User: The target is a SnoaL-like domain-containing protein from Saccharibacillus.

Target sequence: MEKHDHIPAAERKKNMTESRFETAEELAQRQLDCYNAHDLEGFLDVYAEDAKLYVLPGGTLIAEGREQMRERYRTRFELDKVQAKLVNRMVLGSRVIDHEHVTRAGSDAVTQAAAIYDTHSGRITAAWFVSE

Starting minibinder: DDFFSDDDYAGLSPETRKKIRAAKKEFKPALYKRLAELKENKGYSDEKIKEIKNFFKKLFNRAAKKGNVTGLTSLVKDYPNPQ

Predicted complex (target, then binder):
């Protein structure tokens, strides 16, 4: 599959001096779209380079930085072939809470999960996940 | 089973190679323990277990060649990861 209508890096840099940051809702939607497309590098681009991911209720850190995230989501996209259906979204200023139904290849099971995203300066800087 | 080869990492510093060997000592048992749990407790087929094993072998080797295996043992302990 070929993609050819991409803005060159130099042109994107020029446009950024005249553009605004994406909102928390725009970031949450873009990462969800990349997640469902299994677009790993597009997915990571939504996150800050030092983003931190946690699991609730314990608050355990499960990934810190894009490199740890890359291997976690490579596994989810390539091995598990996950899909997430958005059920509800709450937008709280720079924070979003998404209620999702998650499926994976080879299973009829549907896992309910919630994700809390904090955003800053046009990136997701932290996320907290709870699942059933 | 070619999980780790010193020849594959010859371009990395001795300190980095030592860290990779130490990480392999944790990663390999963690992977096989998790695979056994998936087979015994979750009913995964032998074909699926082989697929998962080969995937994580490639994942570890790729990261080791780049000199950074941080977090990979935790990743495999959680598989399939909740999020």
């Amino acid at each position: 599959m070929e993609k050819h209508d991409h803005i060159p890096a130099a042109e994107r840099k020029k446009n950024m001096t005249e553009s605004r940051f994406e909102t928390a809702e725009e970031l949450a939607q873009r990462q969800l779209d990349c997640y469902n497309a299994h677009d790993l590098e597009g997915f990571l681009d939504v996150y800050a380079e030092d983003a931190k991911l946690y699991v609730l209720p314990g608050g355990t850190l499960i990934a810190e930085g894009r490199e740890q995230m890359r291997e976690r989501y490579r596994t989810r996209f390539e091995l598990d072939k996950v899909q997430a259906k958005l059920v509800n979204r709450m937008v709280l200023g720079s924070r979003v809470i998404d209620h999702e139904h998650v499926t994976r290849a080879g299973s009829d099971a549907v896992t309910q999960a919630a994700a809390i995203y904090d955003t800053h300066s046009g990136r997701i800087t932290a996320a907290w996940f709870v699942s059933e | 089973d070619d999980f780790f080869s010193d020849d594959d990492y010859a371009g990395l510093s001795p300190e980095t190679r030592k860290k990779i060997r130490a990480a392999k000592k944790e990663f390999k048992p963690a992977l096989y323990k998790r695979l056994a749990e998936l087979k015994e407790n979750k009913g995964y087929s032998d074909e699926k277990i082989k697929e998962i094993k080969n995937f994580f072998k490639k994942l570890f080797n790729r990261a080791a060649k780049k000199g950074n295996v941080t977090g990979l043992t935790s990743l495999v302990k959680d598989y399939p990861n909740p999020q």

Reply: Every structure and binding outcome here comes from computation, with nothing measured.

User: The first candidate carries R62I and T70V. Binder R62 forms a salt bridge with target E71 and lies against R74, while binder T70 grazes target Q68. Before I order it, is it expected to hurt binding?

Reply: Yes, predicted binding suffers badly, and no reliable complex emerges. Isoleucine cannot form that salt bridge, a plausible cause, though T70V may contribute.

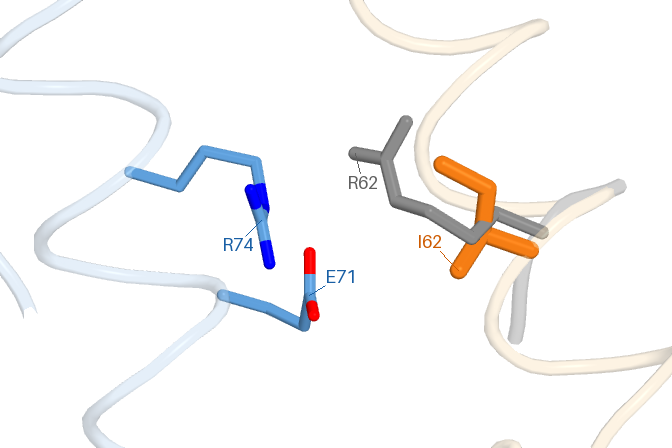
R62I overlaid on the template's pose near target E71 and R74, with the old side chain gray, the new one orange and target residues blue. Only one of the repeated predictions is pictured each time, with dashes for its possible hydrogen bonds; the description keeps to bonds found in a majority of the models.

User: Is the candidate with N81P and P82T predicted to bind more tightly or loosely than the template? Binder N81 touches target R72 and hydrogen-bonds through backbone to R76 and R104; P82 brushes target R76 and S131.

Reply: More loosely, in the model. P81 keeps those bonds but leans on target R76 instead of R72, and T82 stays peripheral. Moving the proline may constrain the tail unfavorably.

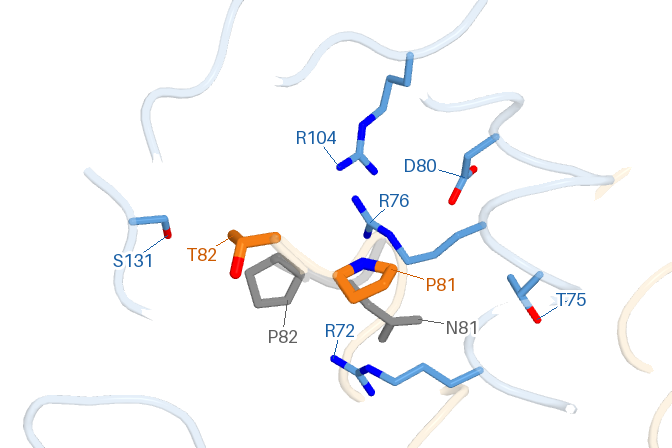
N81P and P82T near target R72, R76, R104 and S131.

User: Is F55I with N81Q stronger or weaker? Besides altering the tail at N81, it replaces a helix 2 ring resting on target R74, T75, E78 and L79.

Reply: Much weaker, by prediction, with no trustworthy pose. Branched isoleucine may fit poorly where a flat ring lies, but the replacements cannot be separated.

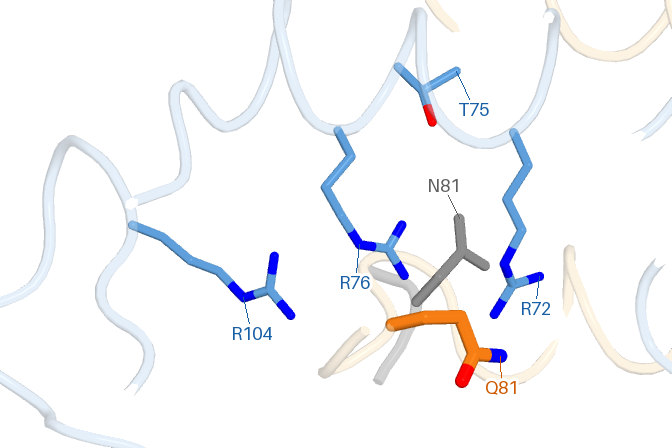
N81Q near target R72, R76 and R104.

User: Do T70Q and Q83H improve predicted affinity? T70 skims target Q68; Q83, the binder's last residue, touches target F129 and makes a backbone bond to R76.

Reply: No, predicted affinity drops. Q70 stays marginal. H83 hydrogen-bonds to target Y73, E100 and, through backbone, R72, and binder P82 gains contacts. However, binder N81 loses its bond to target R104, so rearranging the tail may cost more than it earns.

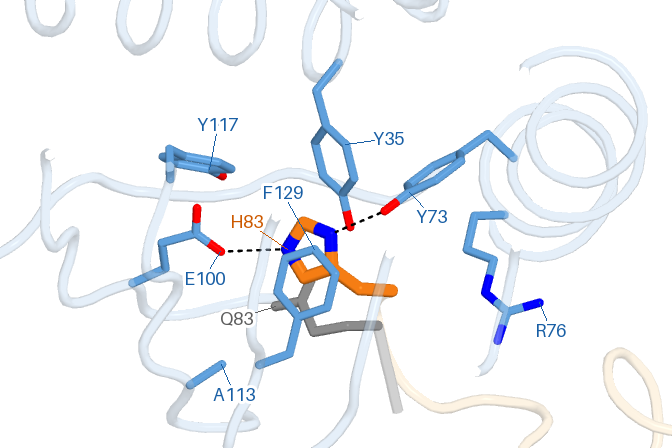
Q83H among target Y73, R76, E100 and F129.

User: Which way would F56L and R62S move binding? Binder F56 rests on target T75, and R62 pairs with target E71.

Reply: Downward, the model says. L56 hardly reaches target T75 and S62 has no lasting partner. Both shorter side chains probably loosen the hold on the target helix, although binder P80 now meets target R104.

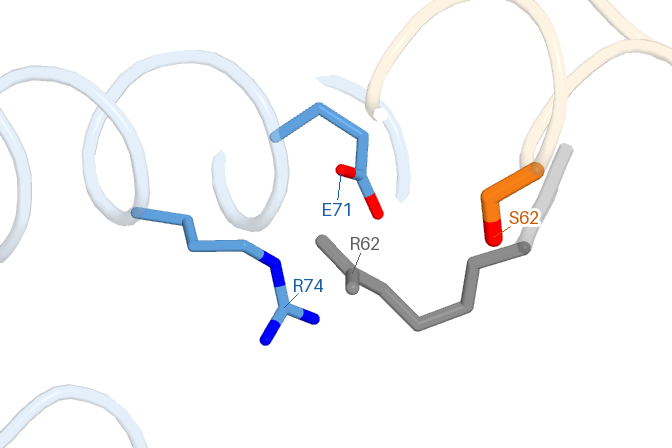
R62S beside target E71 and R74.

User: Assess R62A with Q83R, replacing the binder's partners for target E71 and F129. Does computed affinity rise or fall?

Reply: It is expected to fall. A62 makes no stable contact. R83 forms a salt bridge with target E100 and hydrogen bonds with Q31 and Y117, yet these apparently cannot offset the loss at 62, or carry a cost of their own.

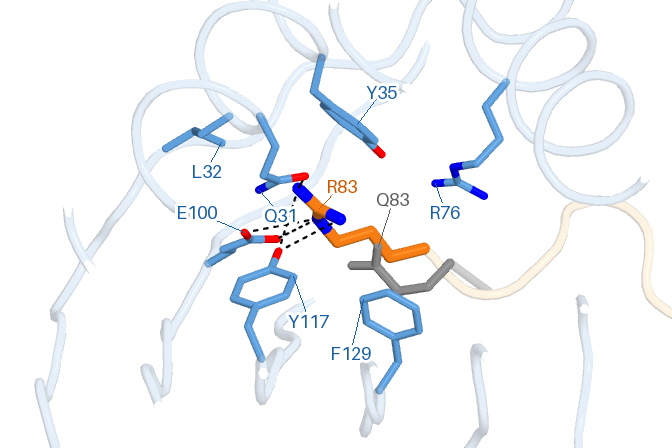
Q83R among target Q31, Y35, E100, Y117 and F129.

User: Would L72H with N81D hurt? Binder L72, in helix 3, lies against target E71, and N81 bonds to target R76 and R104.

Reply: Yes, modelled binding suffers. Both new residues only graze their neighbors, and binder R62 loses its salt bridge, although Q83 gains a bond to target S131. Placing an acid near arginines seems insufficient.

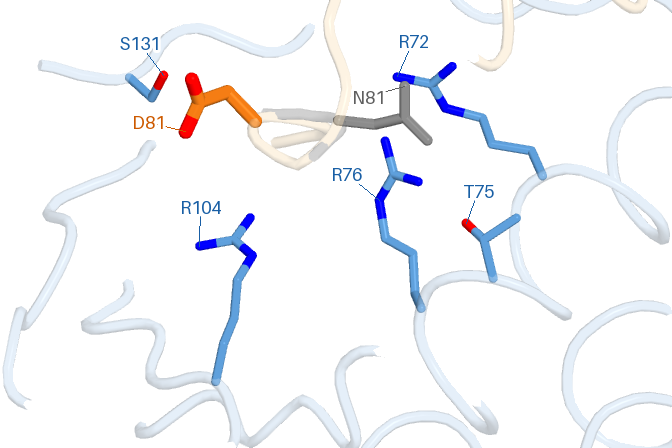
N81D near target R72, R76 and R104.

User: What about L72R and N81P, at those same contacts with target E71 and the arginines: tighter or looser?

Reply: Far looser, the prediction says, without a dependable pose. P81 still docks when paired with P82T, which casts suspicion on L72R. Leucine may supply packing that a charged side chain cannot.

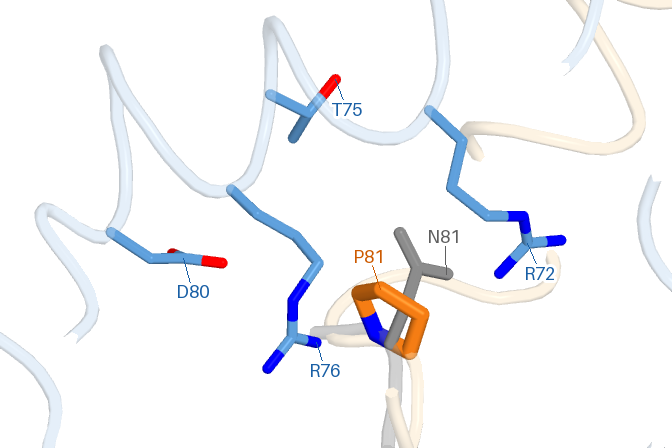
N81P near target R72, T75, R76 and D80.

User: Is R62S with L75K stronger or weaker? Binder R62 pairs with target E71, and L75 nestles against target E71 and R72.

Reply: Much weaker, computationally. S62 is disengaged, K75 hydrogen-bonds to target T75, and the binder shifts, losing contacts from F55, F56 and L72. Leucine probably suits the hydrocarbon stems of these charged target residues better.

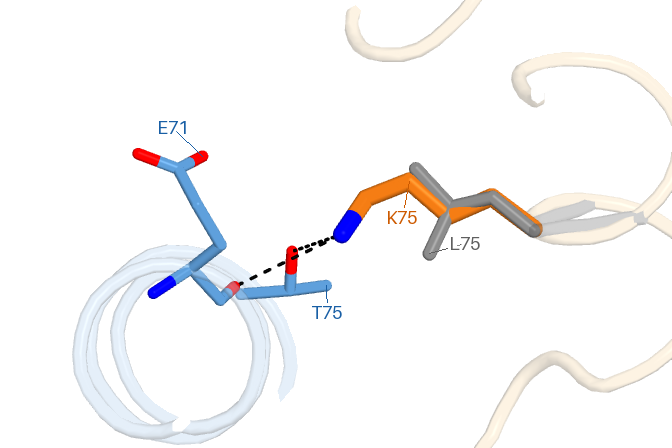
L75K near target E71 and T75, with the old binder overlaid on the new pose.

User: Do F55M and R62L improve modelled affinity? The original binder residues together cover target E71, R74, T75, E78 and L79.

Reply: No, predicted affinity drops sharply, and the placement is uncertain. Removing both a ring and a salt bridge may leave helix 2 poorly anchored.

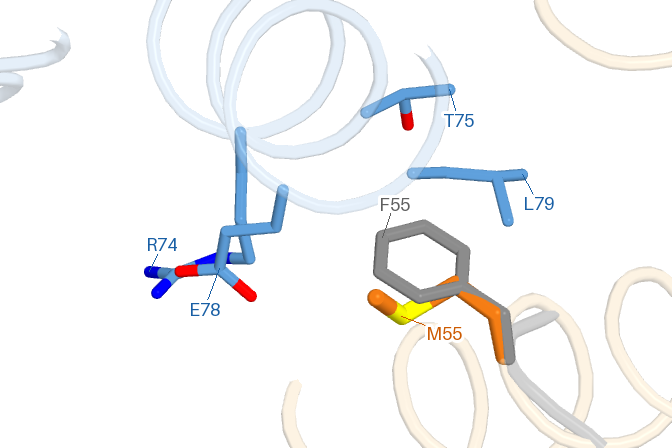
F55M overlaid on the template's pose near target R74, T75, E78 and L79.

User: Where do E51S and F55M take binding? Binder E51 and F55 both touch target L79.

Reply: Steeply downward in the prediction, with no credible docking. This happens with R62 intact, so flexible methionine may substitute poorly for the ring, though serine's shorter reach could also matter.

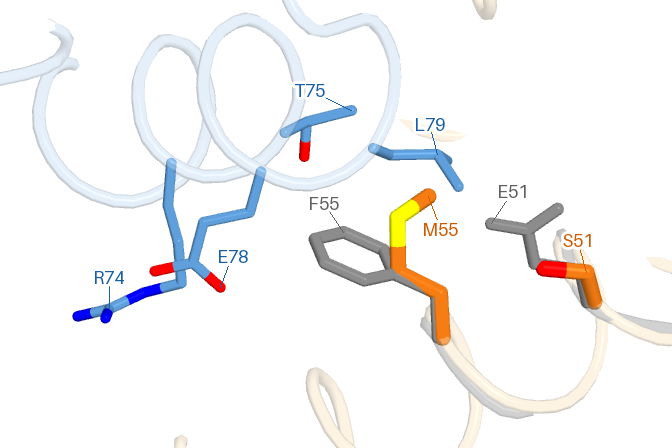
F55M and E51S overlaid on the template's pose near target R74, T75, E78 and L79.

User: Assess F55H with L59M for gain or loss. Binder F55 spans target R74, T75, E78 and L79, and L59 touches target E71.

Reply: A gain is predicted, and this becomes the template. H55 sits against target T75 and L79 and hydrogen-bonds to T75. M59 still meets target E71, while binder F56 loses its T75 contact. A flat ring with a polar nitrogen plausibly suits threonine's hydroxyl, though M59 may share the credit.

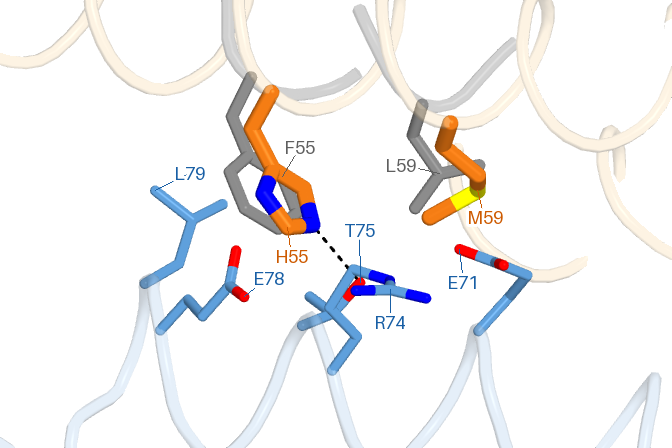
F55H and L59M near target E71, T75 and L79.

User: Would H55R with Q83I hurt? Binder H55 bonds to target T75; Q83 now touches target F129 and makes its backbone bond to R72.

Reply: Yes, modelled binding suffers greatly. The binder docks differently, with R55 pairing with target E22 near R30, and I83 against target L86, V87 and N88. Long, charged arginine probably cannot fill the ring's role.

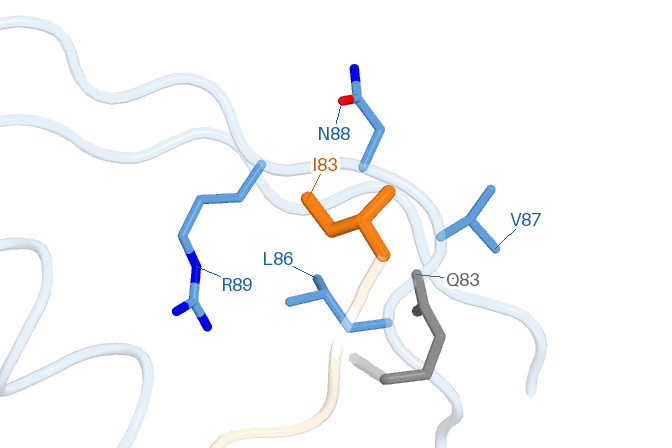
Q83I near target L86, V87 and N88, with the old binder overlaid on the new pose.

User: Tighter or looser with K48R and Q83V? Binder K48, in helix 2, just reaches target L79, and Q83 contacts target R72 and F129.

Reply: Tighter, by prediction, so both enter the template. R48 lies along target L79 and hydrogen-bonds to its backbone. V83 keeps its contact with target F129 and has backbone bonds to both R72 and R76. Arginine's reach and valine's compactness could each help.

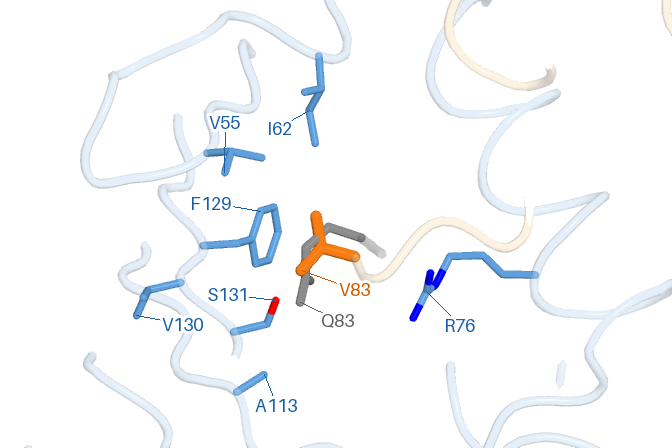
Q83V among target V55, R76, A113 and F129.

User: Is R48Y with H55D stronger or weaker? Binder R48 holds target L79, and H55 holds target T75 and L79.

Reply: Much weaker, the model suggests. Y48 keeps the bond to target L79 and adds one to E78, but D55 sits near the like-charged target E71. The binder slips, and its E51, I52 and M59 lose their original contacts. Repulsion and the missing ring are likely causes.

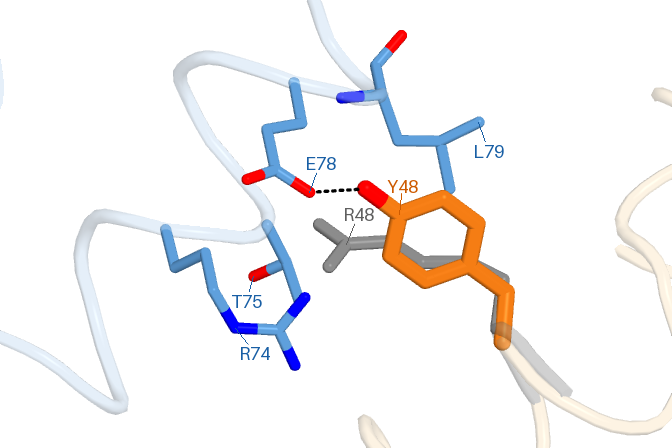
R48Y near target T75, E78 and L79, with the old binder overlaid on the new pose.

User: Are Y79I and P82A expected to improve affinity? Binder Y79 touches target T75, L79 and D80, hydrogen-bonding to D80; P82 grazes target R76, R104 and S131.

Reply: No, computed affinity falls steeply, and no convincing complex forms. Isoleucine lacks tyrosine's ring and hydroxyl, and alanine may also slacken the tail.

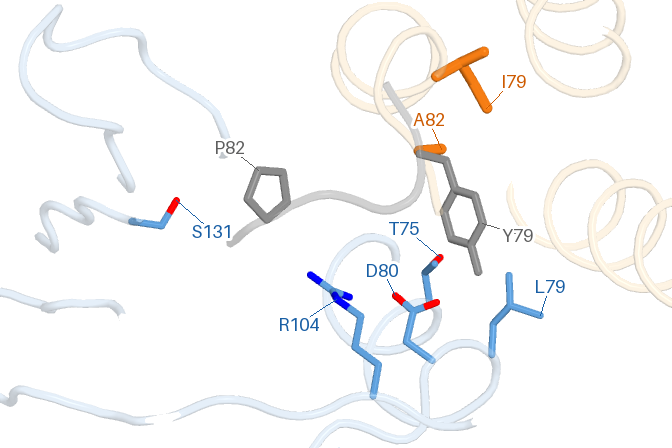
Y79I and P82A overlaid on the template's pose near target T75, L79, D80, R104 and S131.

User: Which way with R62K and N81E? Binder R62 pairs with target E71, and N81 has backbone bonds to target R76 and R104.

Reply: Downward, as modelled. E81 keeps those bonds and adds a salt bridge to target R72. But K62 misses target E71 while staying near positive R74, and binder K66 loses its bridge to target E67. Position 62 seems to need arginine's shape as well as its charge.

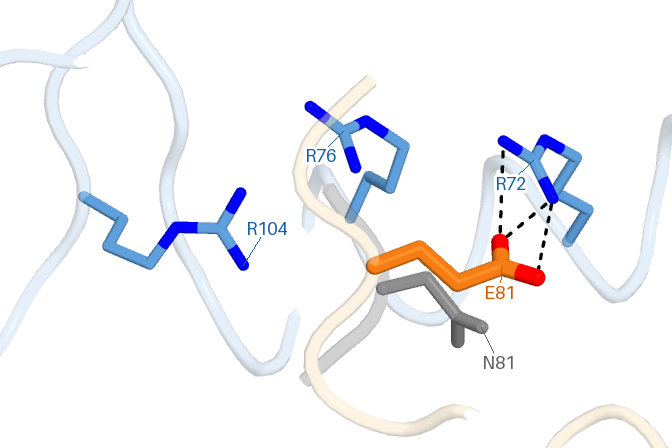
N81E among target R72, R76 and R104.

User: Assess K57I with N81S. Binder K57 has no persistent target contact, and N81 bonds to target R76 and R104.

Reply: Affinity is predicted to rise, and both are kept. S81 preserves the backbone bonds and adds a hydrogen bond to target R72. I57 stays off the interface, so the small hydroxyl is the likelier explanation, though an indirect effect of I57 is possible.

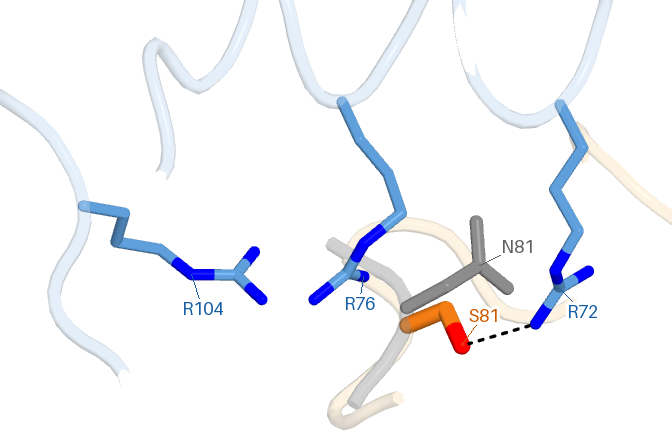
N81S among target R72, R76 and R104.

User: Which design is best overall?

Reply: That last candidate, with K48R, F55H, K57I, L59M, N81S and Q83V. Its modelled interface is confident, and its predicted binding far exceeds the starting design's.

Final sequence: DDFFSDDDYAGLSPETRKKIRAAKKEFKPALYKRLAELKENKGYSDERIKEIKNHFIKMFNRAAKKGNVTGLTSLVKDYPSPV

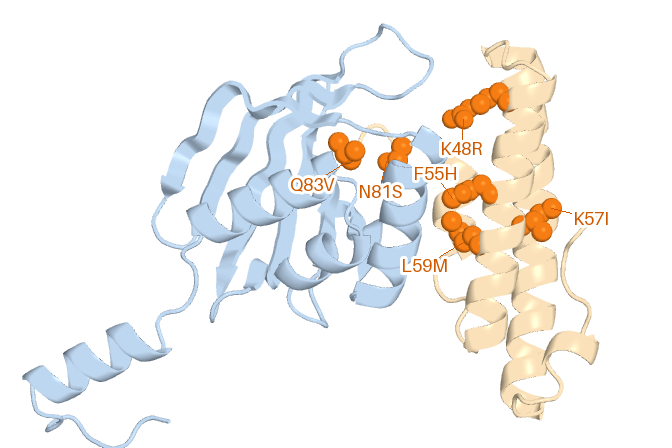
The final complex, with the target pale blue, the binder pale orange and side chains that differ from the start as orange spheres.

User: What does this target want from a binder?

Reply: The predictions favor covering the target's helical surface from E71 to D80. On binder helix 2, that means R48 and I52 against target L79, a ring at 55, preferably histidine, by target T75, and M59 and R62 against target E71. They also favor leucines at binder 72 and 75, and Y79 reaching target D80. In the tail, small S81 and V83 suit bonding to target R72, R76 and R104, with valine against F129.

They disfavor giving up binder R62, non-ring residues at 55, positive charges in place of those leucines, and bulky residues at 83, even when new contacts appear. Because every candidate pairs two replacements, each single-position preference remains an inference.